A binder to this low molecular weight phosphatase family protein from Pseudovibrio has to cover a chemically mixed surface made largely of loops. Greasy side chains lie among charged ones and exposed backbone, so burying the former risks leaving the latter without hydrogen-bond partners.

The target: MQATNLLFVCQTNAFLSLLAEAYCNSIAGPEIRAFSAGPAPASAISKSAKKILFEQGLSEAGLEPKSWDIFALPHAPQPDFLVTLQITNEILLQPNWQVAPKVVHWQLNLNQFDGGSKMTKANATKLFNYISATIDRSLAAGFFSNYMARPPFDLKNIA

The starting design, a 64-residue minibinder: QPPRSFSGLTIEELRKHKKILEEFLKRYEKGKKLSYYGETFLEWLKKMKAELVDALRKKEKEAQ

Predicted complex (target, then binder):
Amino acid sequence: MQATNLLFVCQTNAFLSLLAEAYCNSIAGPEIRAFSAGPAPASAISKSAKKILFEQGLSEAGLEPKSWDIFALPHAPQPDFLVTLQITNEILLQPNWQVAPKVVHWQLNLNQFDGGSKMTKANATKLFNYISATIDRSLAAGFFSNYMARPPFDLKNIA
Amino acid sequence: QPPRSFSGLTIEELRKHKKILEEFLKRYEKGKKLSYYGETFLEWLKKMKAELVDALRKKEKEAQ
Repeated sequence: MQATNLLFVCQTNAFLSLLAEAYCNSIAGPEIRAFSAGPAPASAISKSAKKILFEQGLSEAGLEPKSWDIFALPHAPQPDFLVTLQITNEILLQPNWQVAPKVVHWQLNLNQFDGGSKMTKANATKLFNYISATIDRSLAAGFFSNYMARPPFDLKNIA
Repeated sequence: QPPRSFSGLTIEELRKHKKILEEFLKRYEKGKKLSYYGETFLEWLKKMKAELVDALRKKEKEAQ
């Protein structure tokens, strides 16, 4: 049995995309496998991400920032979906994938960088609640299923 | 398009990716009890590195 591979991406792979990987794998069935990466990986997982993982009972083992170039190499797990968690210029500089994934852009409803604000615990919690709820809804709807019928009014623009 | 292999990369590209994989594997393997997901990802990374190193060795021999 081969899982559908999701690659969650943010710029540094130090907070939101690592949390998405951890959460998605904690609740998905065997048909979904989540990974995470970024174009400019940090040297370590953020302290805010560690605090959220601890509070949520999720292990941080194996949650390391990594370059998305790794997933474009031969023999890498091949992403079926590239799920971007922030909308910026990273789409223009994608790696040369072996097989192009379906691109999904998840817009954040929160203004995560309101005027240069530092990451507070409250903001970190809000971002986690947003991403976990979005993952819950997407899995429940069968959004990533190979058998999912095309919704009449959704998902027209996978680039 | 057929899948690309490591043999299609230049020596310079292979050395760059080797460094990236080795540095990441160092952090990933170090002192951690991994979940099923972590262990299976580690297996893929090790296979990728082995194939890359083999391809690099072959190209370096050809350049002699």

All structures and binding effects here are computed and would need testing by experiment. Each trial mutates the best design so far, called the parent.

## Trial 1: Trp44 and Lys47

Is the W44F/K47A variant going to bind the target worse? Yes, far worse, the prediction says. In the binder's second helix, Trp44 lies against the target's Phe35 and Pro77. The smaller Phe44 loses Phe35 and only grazes His75 and Pro77, while Ala47 gives up lysine's faint touch on His75. Reduced hydrophobic cover is a plausible cause, though the mutations aren't tested separately.

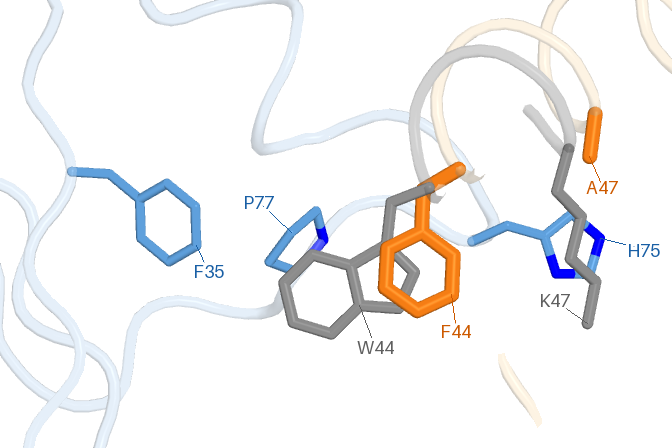
W44F/K47A by the target's Phe35, His75 and Pro77, with old side chains gray, new ones orange and target residues blue. The close-ups each come from a single predicted structure, whose polar contacts are dashed; the text follows the consensus of the predictions, so the two can differ.

## Trial 2: Arg4, Arg27 and Leu34

How would R4F/R27E/L34A change the binder's engagement with the target? It sharply weakens predicted engagement, leaving no reliable placement. In the parent, Arg4 in the N-terminal loop hydrogen-bonds to the target's backbone at Asn96 and Trp97. Arg27 in the first helix forms a salt bridge with the target's Glu64, and Leu34, between the helices, rests on its Ala61. Any of the three replacements could be costly.

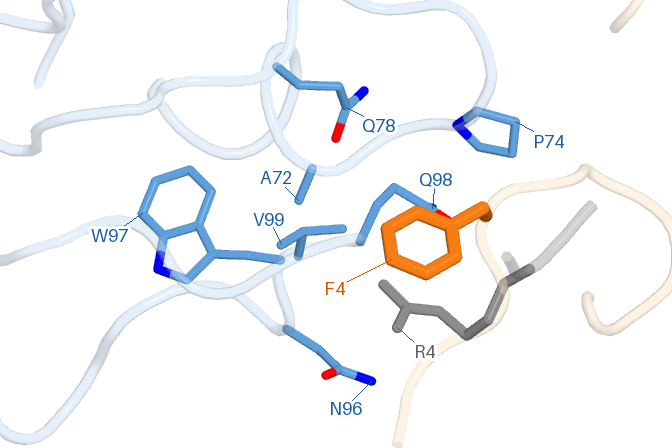
R4F, laid onto the parent's pose, near the target's Asn96, Trp97 and Gln98.

## Trial 3: Leu34

Is L34V likely to make the binder stickier toward the target? No, it is predicted to be much less sticky, and its position becomes uncertain. Valine is still hydrophobic, but it is shorter and branches nearer the backbone. It may fail to reach the target's Ala61, or it may distort the binder's loop.

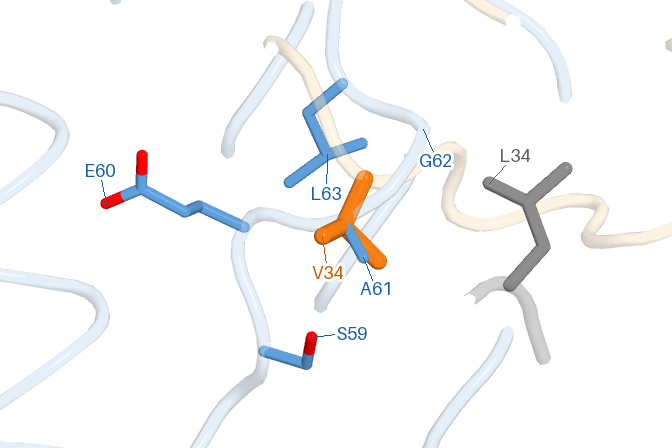
L34V, laid onto the parent's pose, near the target's Glu60, Ala61 and Gly62.

## Trial 4: Tyr28

Up, down, or flat: predicted binding after Y28D? Far down, with no dependable model of the complex. Tyr28, late in the first helix, lays its ring against the target's Gly62 and Glu64. Aspartate removes that broad surface and brings negative charge toward a glutamate, and both probably hurt.

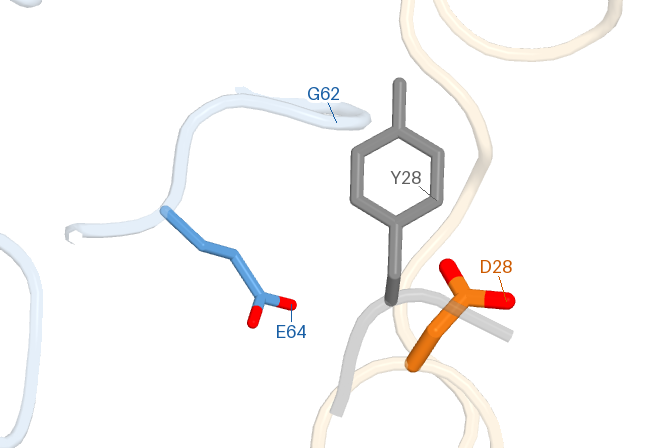
Y28D beside the target's Gly62 and Glu64.

## Trial 5: Phe24, Tyr37 and Thr40

Does F24Y/Y37L/T40S bring about stronger binding than the parent's? No, computed binding weakens greatly and the docking is unresolved. Phe24 in the first helix normally covers the target's Glu64, Lys66 and Ile70. In the second helix, Tyr37 leans on the target's Asn25 and Arg33, and Thr40 hydrogen-bonds to that arginine. Disturbing both partners of Arg33 may matter, but no mutation is isolated.

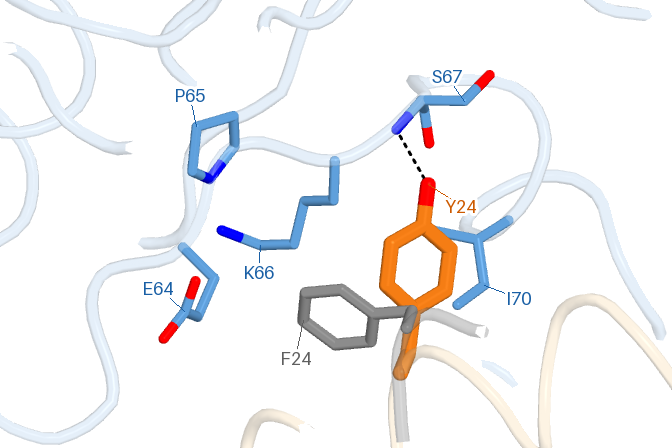
F24Y near the target's Glu64, Lys66, Ser67 and Ile70.

## Trial 6: Phe41 and Leu45

Can the F41M/L45M variant out-bind the parent? No, it is predicted to fall far short, without a settled binding mode. Phe41 in the second helix nestles among the target's Phe35, Lys66, Phe71 and Pro77, while Leu45 merely brushes its Ile70. A flexible methionine may be a poor substitute for a rigid ring among aromatic neighbors, although L45M could contribute too.

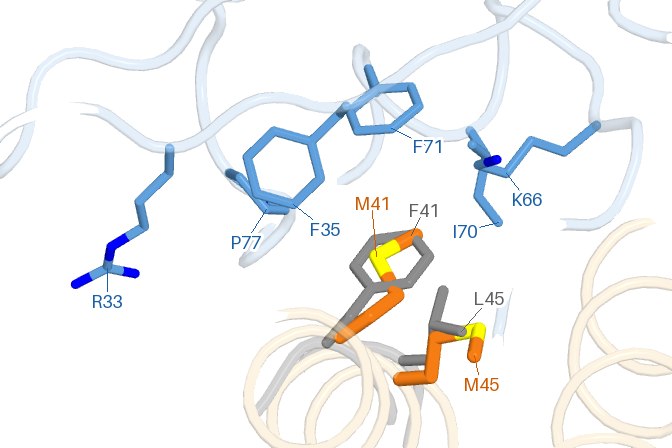
F41M/L45M near the target's Phe35, Ile70, Phe71 and Pro77.

## Trial 7: Phe24 and Arg27

Is the F24Y/R27K variant going to bind the target worse? Yes, it is modelled as worse. Tyr24 keeps the target's Lys66 and Ile70, leaves Glu64 and adds a hydrogen bond to the backbone of Ser67. Lys27 retains the positive charge but reproduces neither arginine's salt bridge to Glu64 nor its bond to the backbone of Pro65. The binder's Tyr37 also slips off the target's Arg33, so the cost may be spread around.

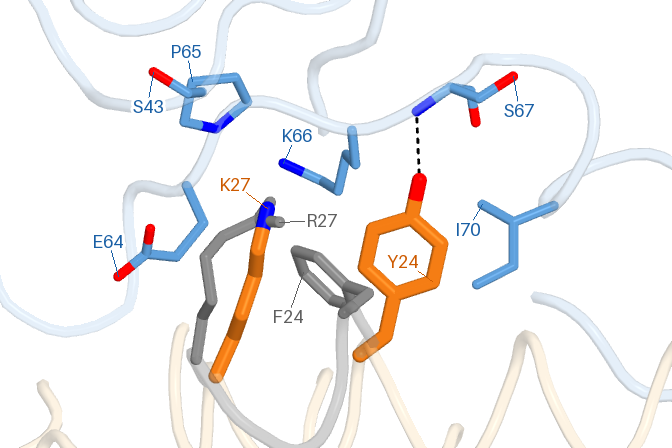
F24Y/R27K beside the target's Glu64, Pro65, Ser67 and Ile70.

## Trial 8: Leu21, Phe24 and Arg27

How would L21V/F24L/R27E change engagement with the target? It weakens it greatly in the prediction. Position 21 makes no lasting contact either way, and Leu24 still reaches the target's Lys66 and Ile70 but not Glu64. Glu27 now sits close to Glu64, turning an attraction into a likely repulsion. The binder's Tyr37 and Thr40 also lose their hydrogen bonds to the target's Arg33, and new contacts elsewhere don't appear to compensate.

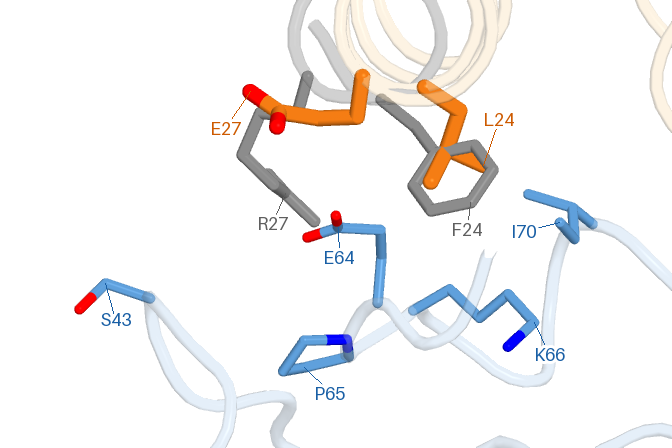
F24L/R27E beside the target's Glu64, Lys66 and Ile70.

## Trial 9: Phe6 and Glu51

Is F6Y/E51D likely to make the binder stickier? No, it is expected to be much less sticky. Phe6 in the N-terminal loop spans the target's Leu73, Pro74 and His75, whereas Tyr6 keeps only Pro74 and bonds to its backbone. Asp51 in the second helix stays against His75 and gains a hydrogen bond there. The new polar contacts may not repay the lost nonpolar cover.

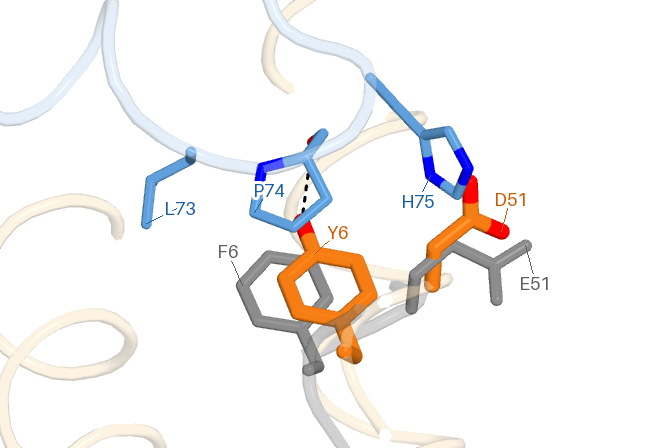
F6Y/E51D beside the target's Leu73, Pro74 and His75.

## Trial 10: Gly31

Up, down, or flat: predicted binding after G31Y? Up. Gly31, in the loop between the helices, has no side chain and no stable contact. Tyr31 lies across the target's Ala61, Gly62 and Glu64 and hydrogen-bonds to the glutamate, suiting a surface that is partly bare and partly charged. Nearby, the binder's Lys30 gains a salt bridge to Glu64, and Tyr28 trades that residue for a bond to the backbone of Gly62. This single mutation earns the credit, and the variant becomes the parent.

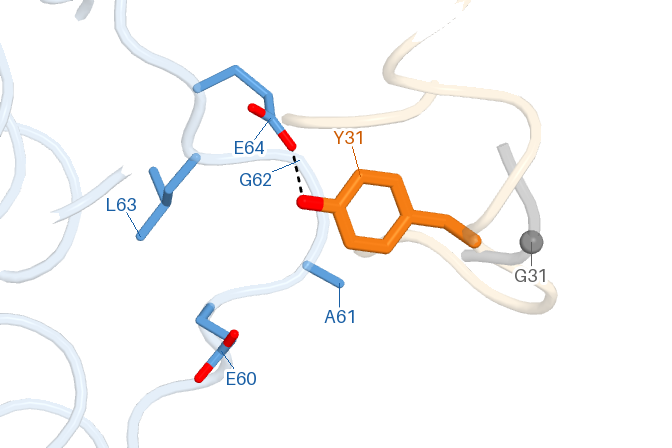
G31Y beside the target's Ala61, Gly62 and Glu64.

## Trial 11: Ser5 and Arg27

Does S5M/R27N bring about stronger binding than the new parent's? No, predicted binding is much weaker, and the binder can't be placed with assurance. Ser5 in the N-terminal loop only skims the target's Pro74. Neutral Asn27 cannot form arginine's salt bridge with the target's Glu64, but whether that or the bulkier Met5 matters more is unclear.

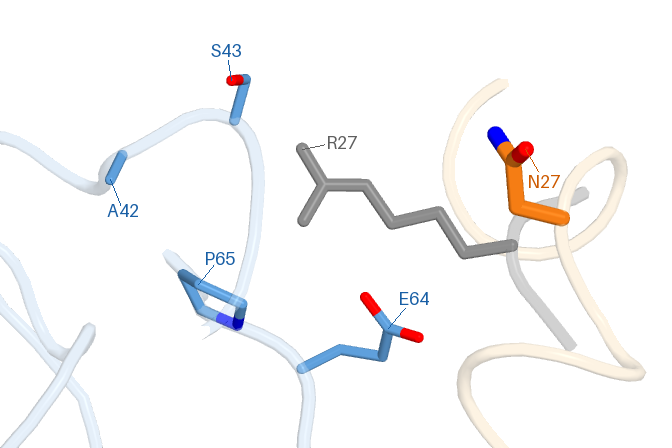
R27N, laid onto the parent's pose, near the target's Ser43, Glu64 and Pro65.

## Trial 12: Arg4, Lys30 and Tyr31

Can the R4K/K30T/Y31T variant out-bind the parent? No, it falls far short in the calculation, which yields no trustworthy arrangement. The threonines remove Lys30's charge and Tyr31's ring, both partners of the target's Glu64. Lys4 meanwhile lacks the guanidinium group that reaches the backbone of the target's Asn96. Either site could be responsible.

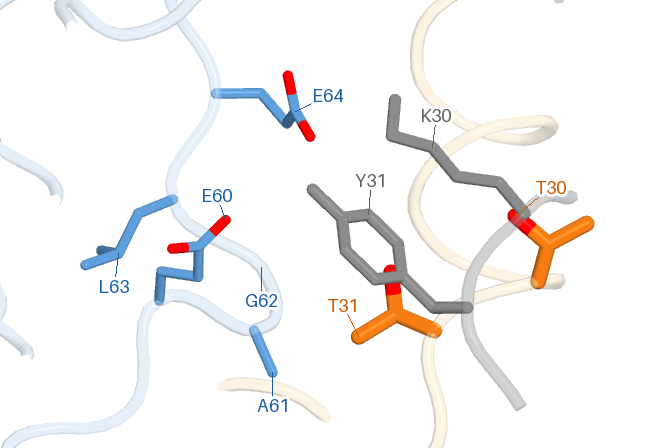
Y31T/K30T near the target's Ala61, Gly62 and Glu64.

## Trial 13: Phe24 and Tyr28

Is the F24G/Y28W variant going to bind the target worse? Yes, it is predicted to be far worse, with its orientation in doubt. Gly24 removes the ring covering the target's Lys66 and Ile70 and may loosen the first helix. Trp28 is bulkier than tyrosine and lacks the hydroxyl suited to the backbone of the target's Gly62.

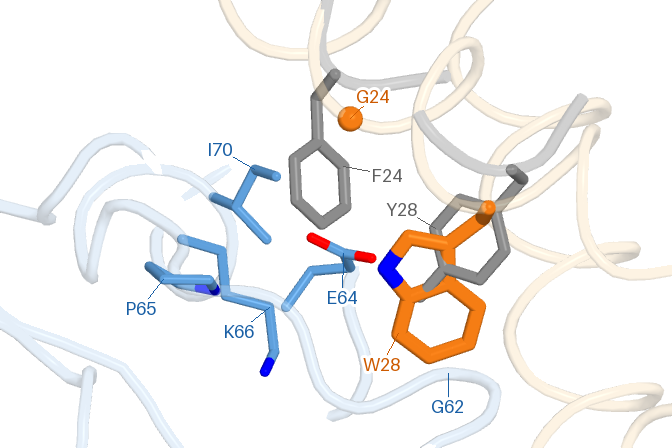
Y28W/F24G near the target's Gly62, Glu64, Lys66 and Ile70.

## Trial 14: Tyr28 and Thr40

How would Y28S/T40E change engagement with the target? Modelled engagement drops steeply, and no convincing complex emerges. Ser28 keeps a hydroxyl but is probably too short to reach the target's Gly62. Glu40 might in principle pair with the target's Arg33, replacing threonine's hydrogen bond, but it doesn't rescue this variant.

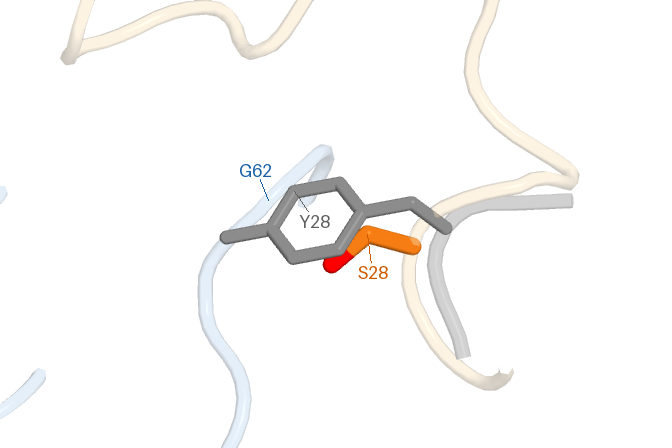
Y28S near the target's Gly62.

## Trial 15: Lys16 and Phe24

Is K16Y/F24Y likely to make the binder stickier? Yes, the prediction is stickier, and both mutations carry forward. Tyr24 again holds the target's Lys66 and Ile70 while bonding to the backbone of Ser67. Position 16, in the first helix, shows no consistent contact before or after. The binder's Trp44 picks up the target's Arg33 and Lys47 settles against His75, though Lys30 loses its salt bridge. F24Y also featured in trials 5 and 7, so its companions or the changed parent probably explain those losses.

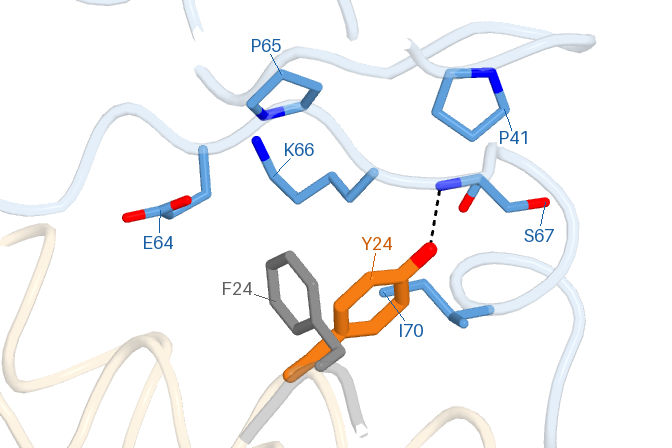
F24Y beside the target's Lys66, Ser67 and Ile70.

## Trial 16: Pro2, Ile20 and Arg27

Up, down, or flat: predicted binding after P2Y/I20L/R27G? Up, making this the new parent. Leu20 in the first helix sits firmly on the target's Ile70, which Ile20 only grazed. Tyr2 loses proline's contact with the target's Asn96 and Trp97, but the binder's Arg4 regains hydrogen bonds to their backbone. Gly27 abandons the bonds to the target's Glu64 and Pro65, so arginine is dispensable in this setting. The contacts don't establish which mutation drives the gain.

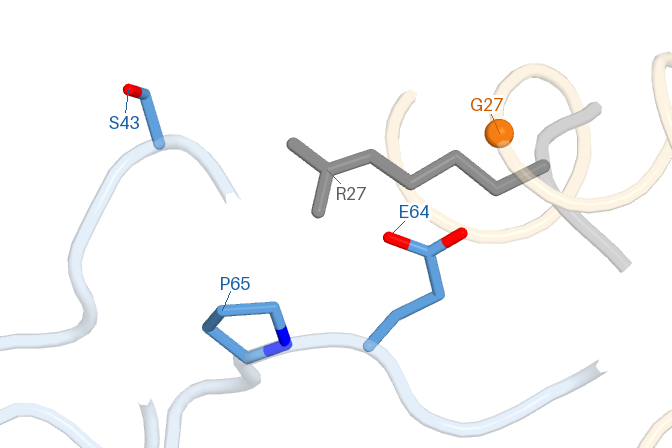
R27G near the target's Ser43, Glu64 and Pro65.

## Trial 17: Arg4 and Leu45

Does R4K/L45F bring about stronger binding than the parent's? No, computed binding is far weaker. Lys4 loses the hydrogen bonds to the target's Asn96, Trp97 and Gln98. Phe45 reaches well beyond leucine, meeting the target's Phe35, Ile70, Phe71 and Pro77. The binder shifts, however, and its Tyr24 and Tyr28 lose their bonds to the target's backbone. The larger ring may be wedging the interface out of position, the loop may have lost its anchor, or both.

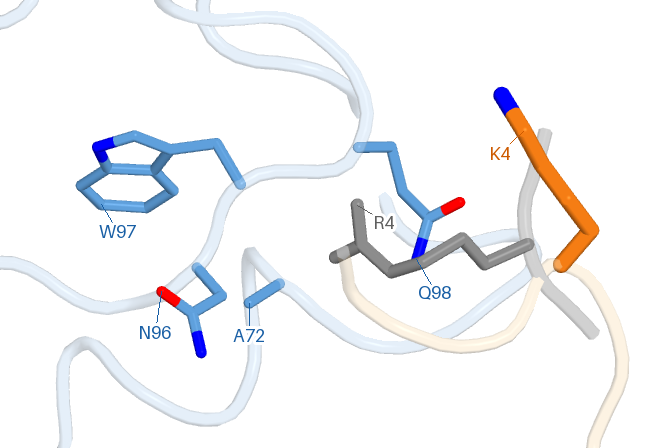
R4K near the target's Asn96, Trp97 and Gln98.

## Trial 18: Pro3

Can the P3Y variant out-bind the parent? No, it roughly ties in the prediction and isn't kept. Pro3 in the N-terminal loop hardly meets the target's Gln98, while Tyr3 rests on Pro74 and bonds to the backbone of His75. The binder's Trp44 loses the target's Arg33, and the changes may simply cancel.

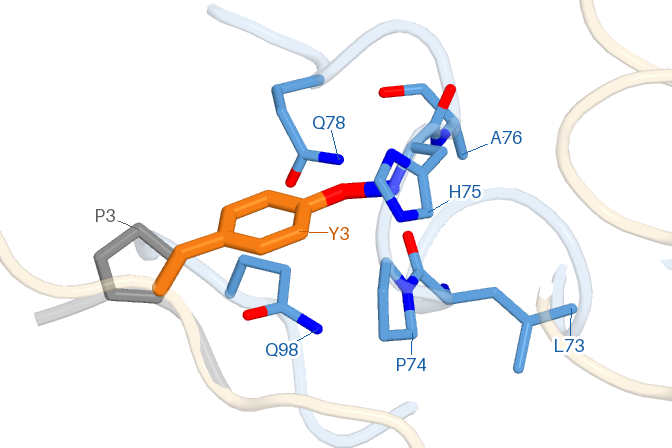
P3Y beside the target's Pro74, His75 and Gln98.

## What this target wants

The best design comes from trial 16 and carries P2Y/K16Y/I20L/F24Y/R27G/G31Y: QYPRSFSGLTIEELRYHKKLLEEYLKGYEKYKKLSYYGETFLEWLKKMKAELVDALRKKEKEAQ

It is predicted to bind far better than the starting design, with a confidently modelled interface. In that model the binder's Tyr16 hydrogen-bonds to the target's Asp69, and Lys30 again pairs with the target's Glu64.

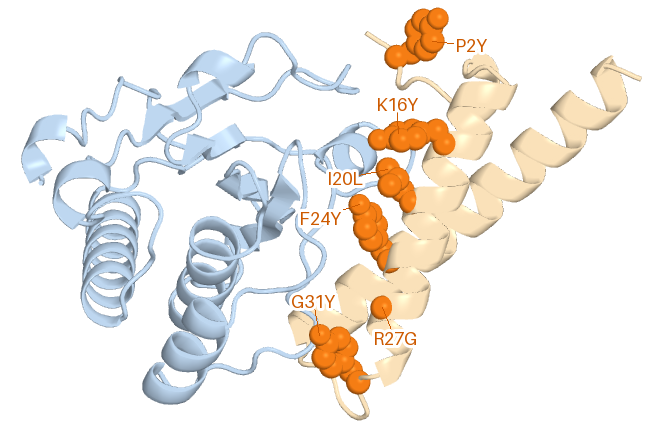
The final complex, with the target pale blue, the binder pale orange and side chains that differ from the start as orange spheres.

The predictions favor large hydrophobic side chains at the center: the binder's Phe41 and Trp44 over the target's Phe35, Leu20 on its Ile70, and Phe6 and Met48 on its Leu73 and His75. Along the target's loop from Ala61 to Ser67, they favor tyrosines at binder positions 24, 28 and 31, each combining a ring with a hydrogen bond, and a full-length leucine at 34. At the edges, they favor keeping Arg4 for the target's backbone near Asn96, and Tyr37 and Thr40 for its Arg33.

They disfavor shrinking these side chains, placing acids near the target's Glu64, and swapping Arg4 for lysine or enlarging Leu45, at least together. Added hydrogen bonds alone don't guarantee a gain. Most of these preferences are inferred from combined mutations, and the clearest single-position evidence supports Tyr28, Tyr31 and Leu34.